Editing a nanobody against a copper chaperone

The target is a copper chaperone from Alcaligenaceae.

Target sequence: MKFNVTDMTCGHCVKSITEAIHAVAPDALVLCDLSTKLVQVDGEYLPQDIENAIKDAGFHSQAS

Starting nanobody, numbered sequentially along the chain: EVQLVESGGGLVQPGGSLRLSCAASGFTFSRYYMGWFRQAPGQEREFVAWINGKGSRTYYSDSAKGRFTISRDNAKNTVYLQMNSLKPEDTGVYFCAKMGLSFIIQDENASWGQGTQVTVSS

Folding the sequences together gives this model.
Amino acid sequence: MKFNVTDMTCGHCVKSITEAIHAVAPDALVLCDLSTKLVQVDGEYLPQDIENAIKDAGFHSQAS
Amino acid sequence: EVQLVESGGGLVQPGGSLRLSCAASGFTFSRYYMGWFRQAPGQEREFVAWINGKGSRTYYSDSAKGRFTISRDNAKNTVYLQMNSLKPEDTGVYFCAKMGLSFIIQDENASWGQGTQVTVSS
């Protein structure tokens, strides 16, 4: 599953987003690309739960 | 210490094929996602494909779908990238990476190999 996180602008943002995702999805792979603003997540989790975690951490997110 | 050694690159004509290998050591290989990434001159490193530890799940970039196949042999601690129908746009240095549960493509401190050059030119 992929998420477009347009306000992911630096390494601190990536750390916060990854920590938020791992709080609800502890075994998920989280791959971040700062140039494209894409977050890839792999695991047996619902996309809505991952998106909600990103939003609750204070970031804009749209599933792509 | 983690070591990743890519091989199998070369010069091919458009439409050709190459098989890349990445020999891994220094960690329990079967427990980790492995990925292939590439970087063309003057471009940022980009994602190509990943495979989970068991080899049961794979994912491809849009540019790789239908042409490339990632696979692994956990008995040989090796991950492969079969590249078919190669295009000039595929030219670049191909890197494999050990992917933990958190991976940032721009992380300069990640465990990258030296890379293997792939050149697709007529």

All structures and changes in binding described here are predictions from a computational model, not measurements.

1. Problem: S102, in the binder's CDR3, only grazes target T18, H22 and V30. What does S102Y do to the starting design? Solution: The edit is predicted to be tolerated, with no clear gain, so the starting design remains the parent. Tyrosine rests against V14 and T18 on a target helix, but added contact alone does not appear to be enough.

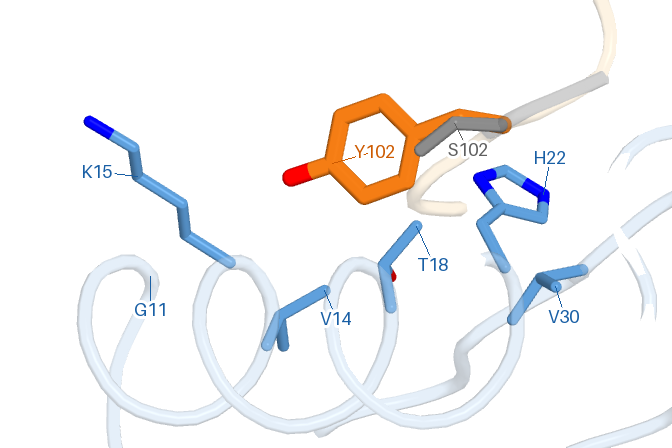
S102Y near target V14, T18, H22 and V30, with the old side chain gray, the new one orange and target residues blue. The close-ups each come from a single predicted structure, whose polar contacts are dashed; the discussion ignores those that don't recur across predictions.

2. Problem: In CDR3, I105 lies against target L31 and D33 and forms a backbone hydrogen bond with C32. How does I105P fare? Solution: This mutant is predicted to bind worse and is dropped. Its placement is uncertain, but proline lacks an amide hydrogen and restricts the backbone, which probably disturbs pairing with the target strand.

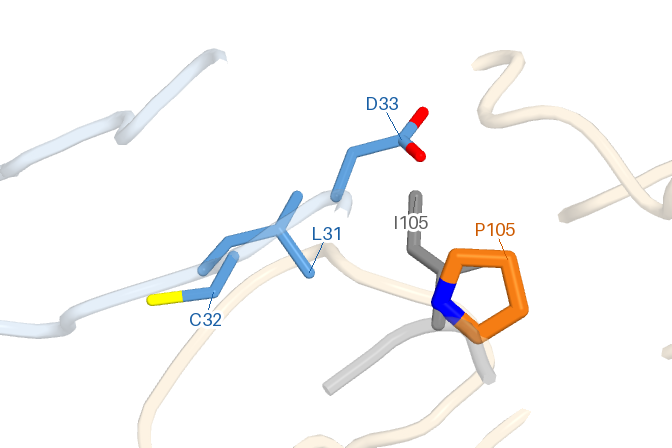
I105P laid onto the parent's pose, beside target L31, C32 and D33.

3. Problem: Q106 in CDR3 touches target D33 and L34, hydrogen bonding to D33 and the L34 backbone. What follows from Q106D? Solution: The modelled interaction gets weaker, and Q106 stays. No reliable pose emerges. Aspartate is shorter, lacks glutamine's hydrogen bond donor and may repel target D33.

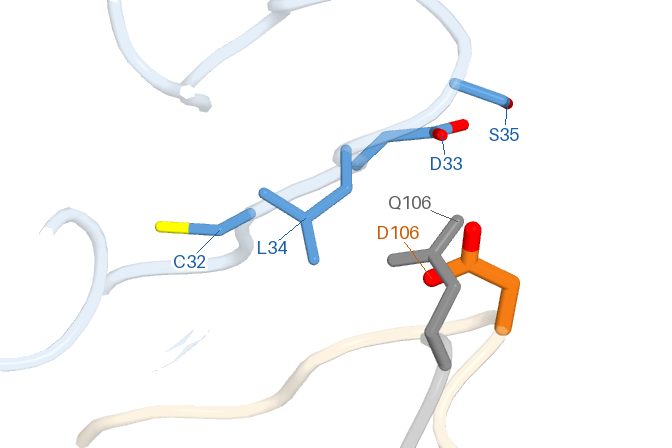
Q106D with target C32, D33, L34 and S35.

4. Problem: R57, in CDR2, forms a salt bridge with target D42. What is the effect of R57Q? Solution: The edit is computed to be unfavorable and is not kept. The new contacts are uncertain, though a shorter, neutral side chain presumably gives up the attraction to the target's carboxylate.

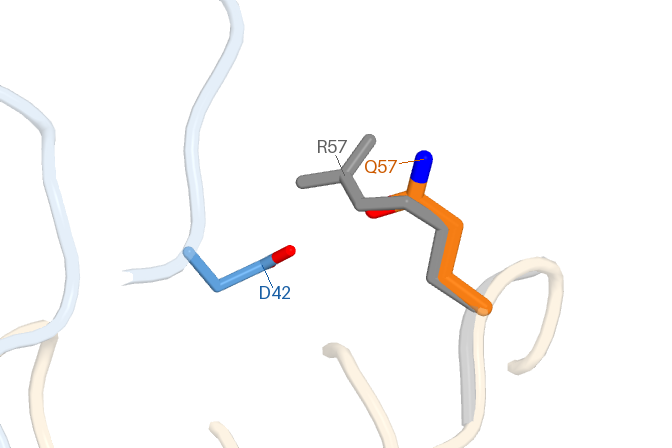
R57Q superimposed on the parent's pose, with target D42.

5. Problem: Y33 in CDR1 sits against target L29 and D42 and hydrogen bonds to D42. How does Y33F compare? Solution: It is predicted to bind worse, so tyrosine remains. The mutant cannot be placed reliably, but since only the hydroxyl is removed, losing its hydrogen bond is the likely cause.

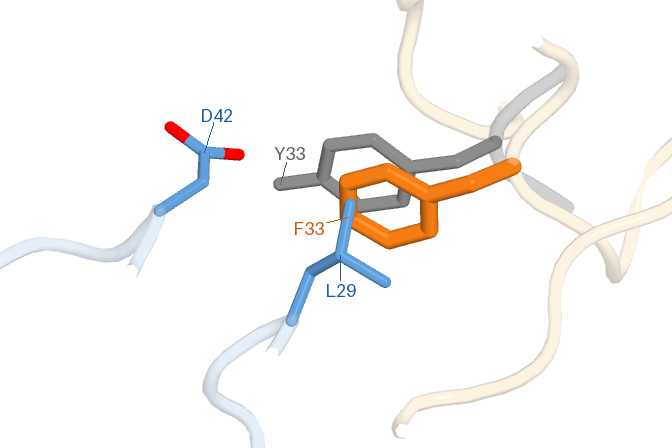
Y33F beside target L29 and D42.

6. Problem: Binder Q106 hydrogen bonds to target D33 and the L34 backbone. What happens with Q106T? Solution: The edit is predicted to be damaging and is discarded. The bound geometry is unclear. Since neutral threonine also falls short, aspartate's charge is probably not the whole explanation, and glutamine's reach may matter.

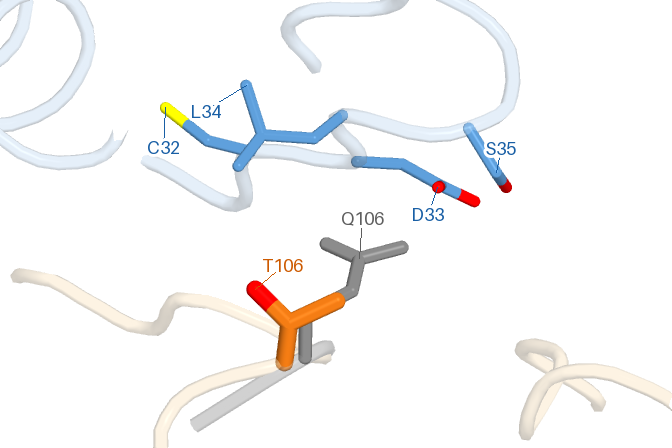
Q106T near target D33, L34 and S35.

7. Problem: Binder R57 pairs with target D42, while L101 in CDR3 touches target D27 and makes backbone hydrogen bonds with H22 and V30. What do R57G and L101F do together? Solution: The modelled interaction weakens, and neither is kept. There is no dependable structure to inspect. Losing the salt bridge could suffice, as R57Q suggests, so the effect of L101F is unknown.

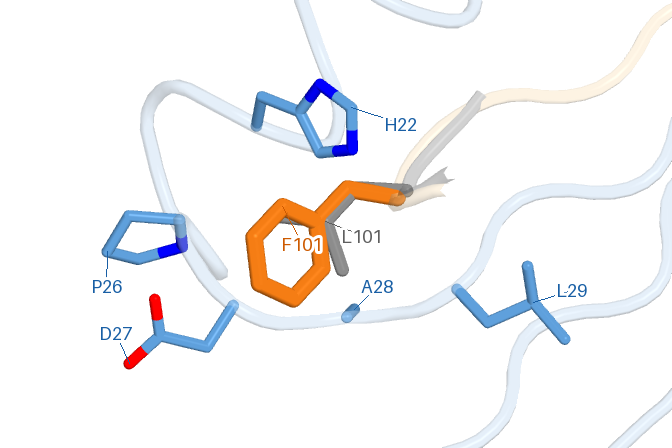
L101F with target H22, D27 and L29.

8. Problem: Binder S102 makes only glancing contact with target T18, H22 and V30. How does S102T fare? Solution: This mutant is predicted to bind far better and becomes the parent. T102 settles against target T18, although binder L101 loses its backbone hydrogen bond to target H22. Tyrosine also reaches T18 without a gain, so the benefit may lie in threonine's compact, beta-branched shape, which suits an extended backbone.

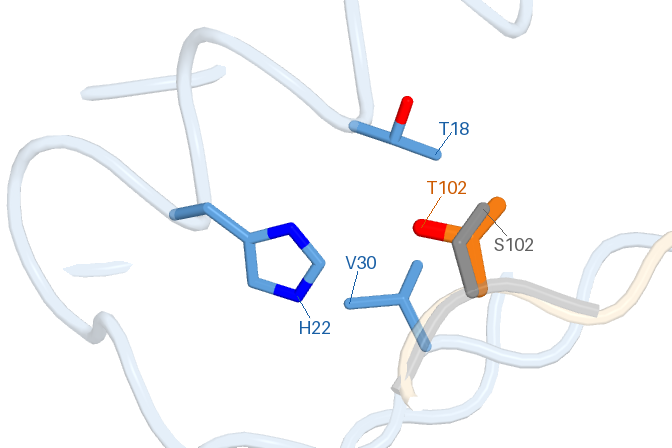
S102T with target T18, H22 and V30.

9. Problem: I104 in CDR3 leans on V14 in the target's helix. What does I104L change? Solution: The modelled interaction gets stronger, and the edit is carried forward. L104 keeps target V14 and also meets C32 and L34. Branching farther from the backbone probably lets the same hydrophobic volume fit better between helix and strand.

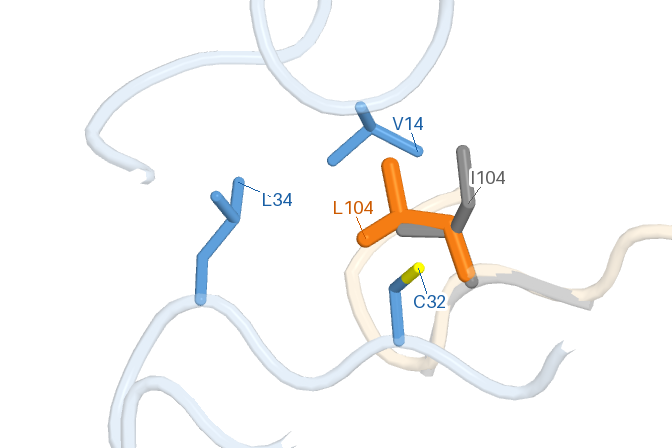
I104L among target V14, C32 and L34.

10. Problem: F103 in CDR3 covers target L31, and its backbone hydrogen bonds to those of V30 and C32. What is the result of F103I? Solution: The edit is predicted to be severely damaging, and F103 stays. No trustworthy pose is available. The aromatic ring may support the backbone pairing in a way that isoleucine cannot.

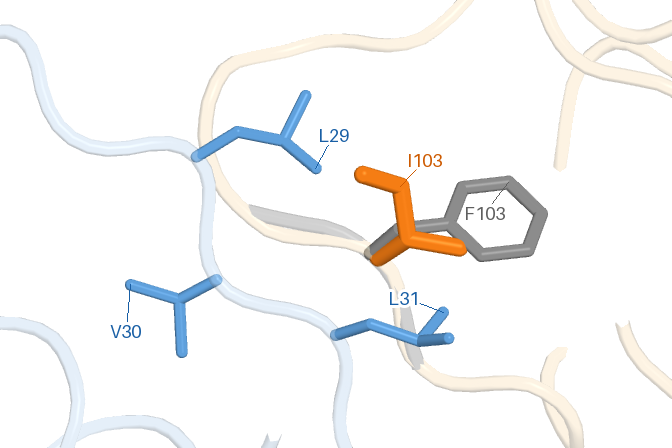
F103I beside target L29, V30 and L31.

11. Problem: M99 in CDR3 lies across target L29 and L31. How does M99L compare? Solution: It is predicted to bind worse than this parent and is set aside. L99 only brushes those target leucines, suggesting that the shorter, branched side chain reaches them less well in this setting.

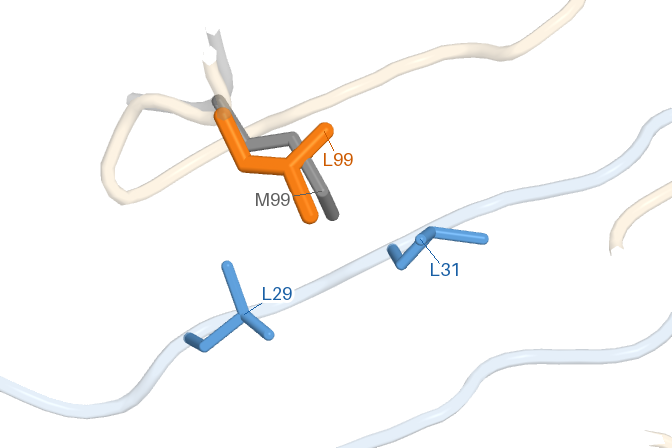
M99L with target L29 and L31.

12. Problem: Binder R57 bridges to target D42, and binder L101 touches target D27 while pairing with the V30 backbone. What follows from R57V with L101M? Solution: The pair is computed to be highly unfavorable and is dropped. Its contacts cannot be assigned with confidence. Removing arginine again probably contributes, but the shares of the two edits cannot be separated.

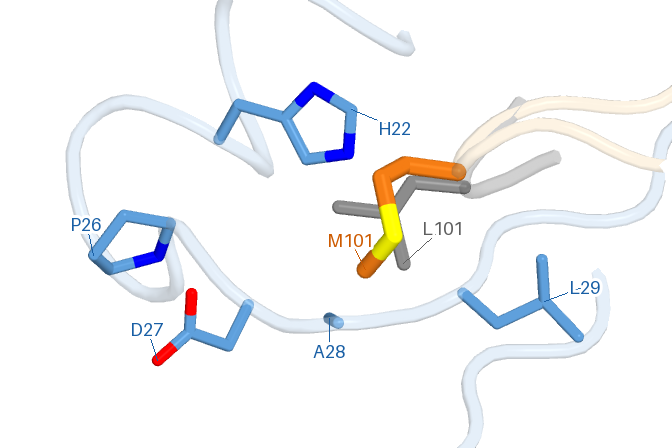
L101M near target H22, D27 and L29.

13. Problem: Y59 in CDR2 rests on target Q40. What does Y59W do? Solution: The modelled interaction gets weaker, leaving the parent unchanged. W59 meets target K2 and hydrogen bonds to Q40, and binder D62 gains a salt bridge with K2. Binder W50 trades its hydrogen bond to target Q40 for packing against L31 and Q40, while binder L101 leaves target D27. The larger ring may shift the interface at a net cost, though these mixed changes do not settle the cause.

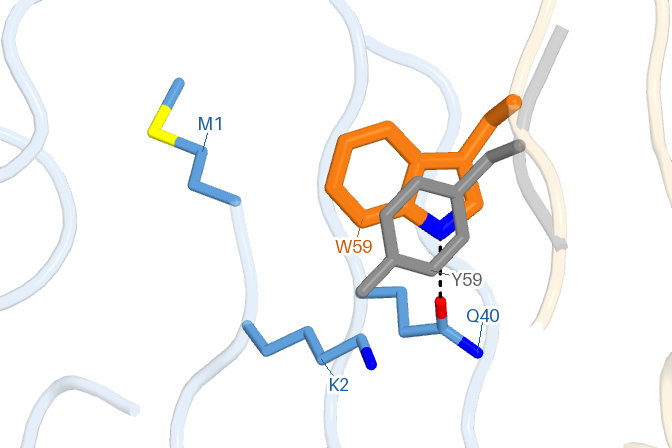
Y59W with target M1, K2 and Q40.

14. Problem: Binder Y33 touches target L29 and hydrogen bonds to D42, while binder I105 lies along target L31, C32 and D33. How do Y33M and I105V fare together? Solution: The mutant is predicted to bind far worse and is discarded. V105 preserves the old contacts, but M33 keeps only target L29. Binder W50, M99 and L101 lose interactions with target Q40, L29 and D27, respectively. New polar links from binder R57, Y59 and D62 to target E44, Q40 and K2 do not compensate. As with Y33F, the missing hydroxyl is a suspect, though neither edit is isolated.

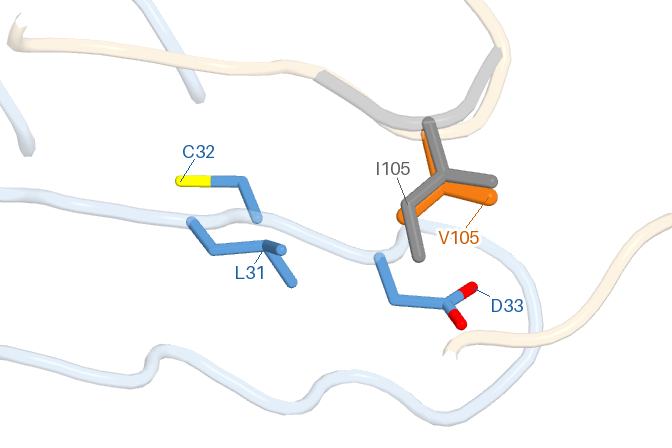
I105V beside target L31, C32 and D33.

15. Problem: Binder Y59 contacts target Q40, and G100 in CDR3 skims target L29. What is the effect of Y59Q with G100T? Solution: The combination is predicted to be advantageous and becomes the parent. Q59 lies against target K2, binder D62 forms a salt bridge with K2, and T100 still hardly reaches target L29. The bridge may help, yet it also appears in mutants 13 and 14. Threonine might instead stiffen the loop, so neither edit can take sole credit.

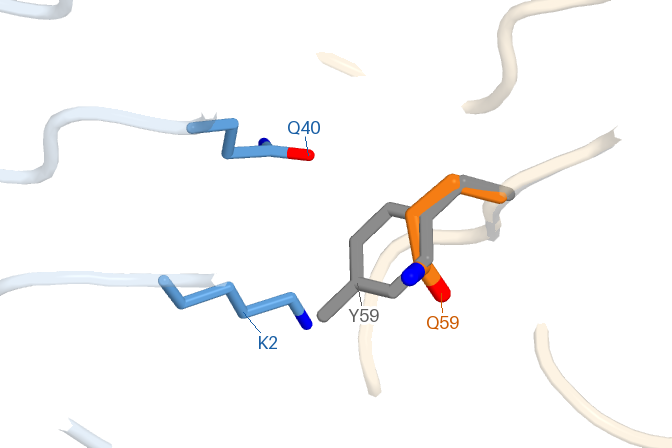
Y59Q with target K2 and Q40.

16. Problem: Binder Y33 engages target L29 and D42, and binder L104 nestles among target V14, C32 and L34. What happens with Y33L and L104Y? Solution: The modelled interaction gets much weaker, and both edits are dropped. The pose is uncertain. Leucine cannot replace the hydrogen bond to target D42, and tyrosine may crowd the site at 104, so either could contribute.

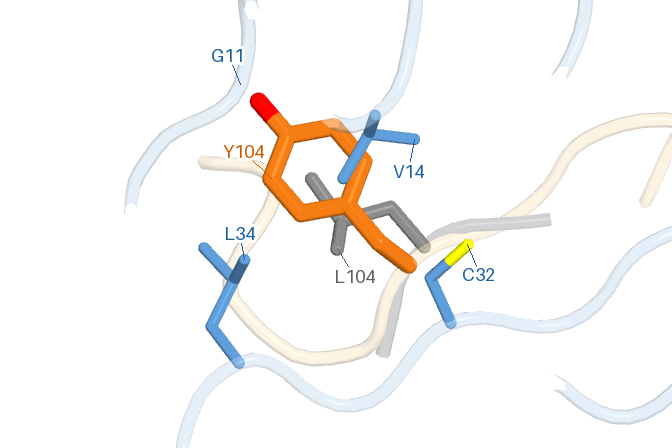
L104Y near target G11, V14, C32 and L34.

17. Problem: Binder L104 contacts target V14, C32 and L34, and binder Q106 hydrogen bonds to target D33 and L34. How does L104P with Q106A compare? Solution: Together they are predicted to be very damaging, and the parent stands. The model offers no reliable arrangement. Proline may distort the paired CDR3 backbone, while alanine cannot make glutamine's side-chain hydrogen bonds.

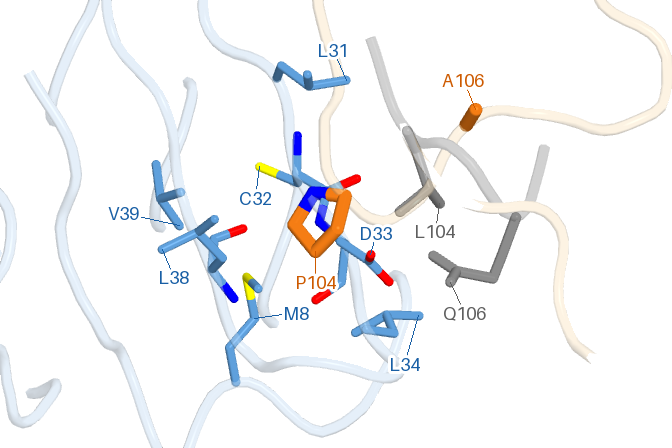
L104P and Q106A laid onto the parent's pose, near target L31, C32, D33 and L34.

18. Problem: Binder M99 still spans target L29 and L31, but the parent now carries Q59 and T100. What does M99L do here? Solution: It is predicted to bind about as well as the parent, which is retained. L99 packs against target L29 but not L31, and binder F47 also loses L31. Firmer contact with L29 than in mutant 11 may explain the milder outcome, suggesting that an edit's cost depends on its surroundings.

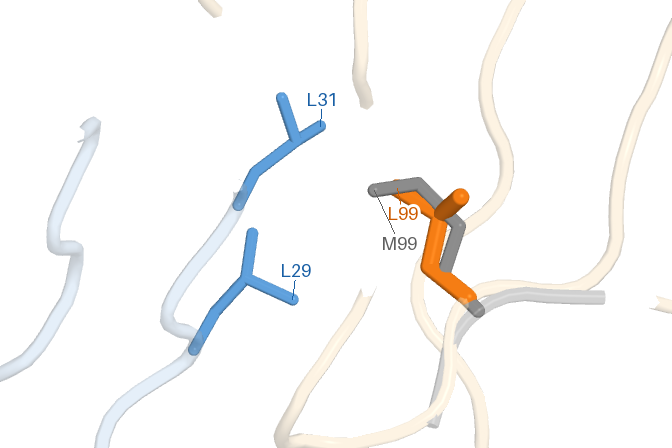
M99L beside target L29 and L31.

19. Problem: Binder L104 sits against target V14, C32 and L34. What follows from L104N? Solution: The edit is computed to be strongly unfavorable, and leucine stays. N104 retains only target V14, although binder L101 gains contact with target L29. Asparagine has a similar shape to leucine, so its polarity probably suits this hydrophobic patch poorly.

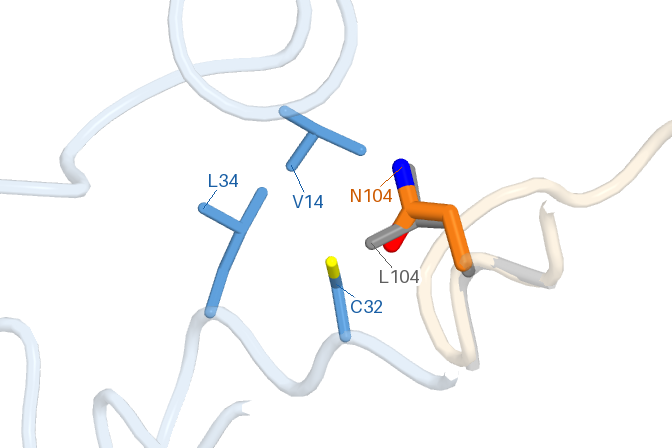
L104N among target V14, C32 and L34.

The best design overall is mutant 15, which carries Y59Q, G100T, S102T and I104L and is predicted to bind far better than the start.

Final sequence: EVQLVESGGGLVQPGGSLRLSCAASGFTFSRYYMGWFRQAPGQEREFVAWINGKGSRTQYSDSAKGRFTISRDNAKNTVYLQMNSLKPEDTGVYFCAKMTLTFLIQDENASWGQGTQVTVSS

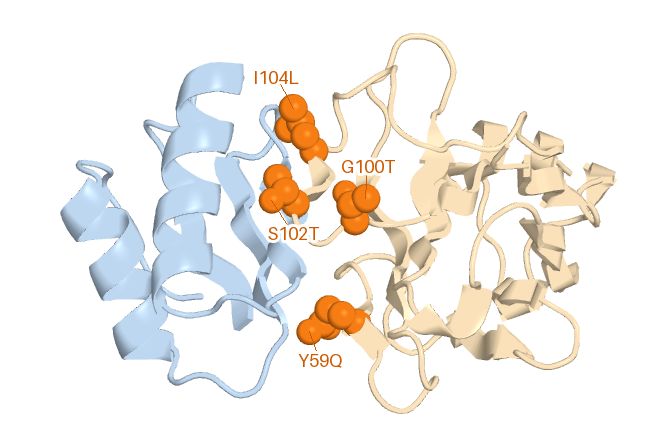
The final complex, with the target pale blue, the binder pale orange and side chains that differ from the start as orange spheres.

The predictions favor a binder whose CDR3 runs along the target's strand, with L101, F103 and I105 hydrogen bonding to the backbone of target V30 and C32. On that stretch they favor a compact threonine at 102 against target T18, an aromatic ring at 103 over target L31, leucine at 104 among target V14, C32 and L34, and a long, neutral hydrogen bond donor at 106 for target D33 and L34. Methionine at 99 covers target L29 and L31, with leucine at best its equal.

Outside CDR3, the predictions favor meeting target D42 with a tyrosine hydroxyl at 33 and an arginine at 57, while binder F37, F47 and W50 cover the target's strand leucines. Binder Q59 and D62 face target K2, though Q59 is supported only in combination with T100. The modelled results argue against proline in the paired stretch, shorter side chains at 106, a polar residue at 104, isoleucine at 103, tryptophan at 59, and removing either polar partner of target D42.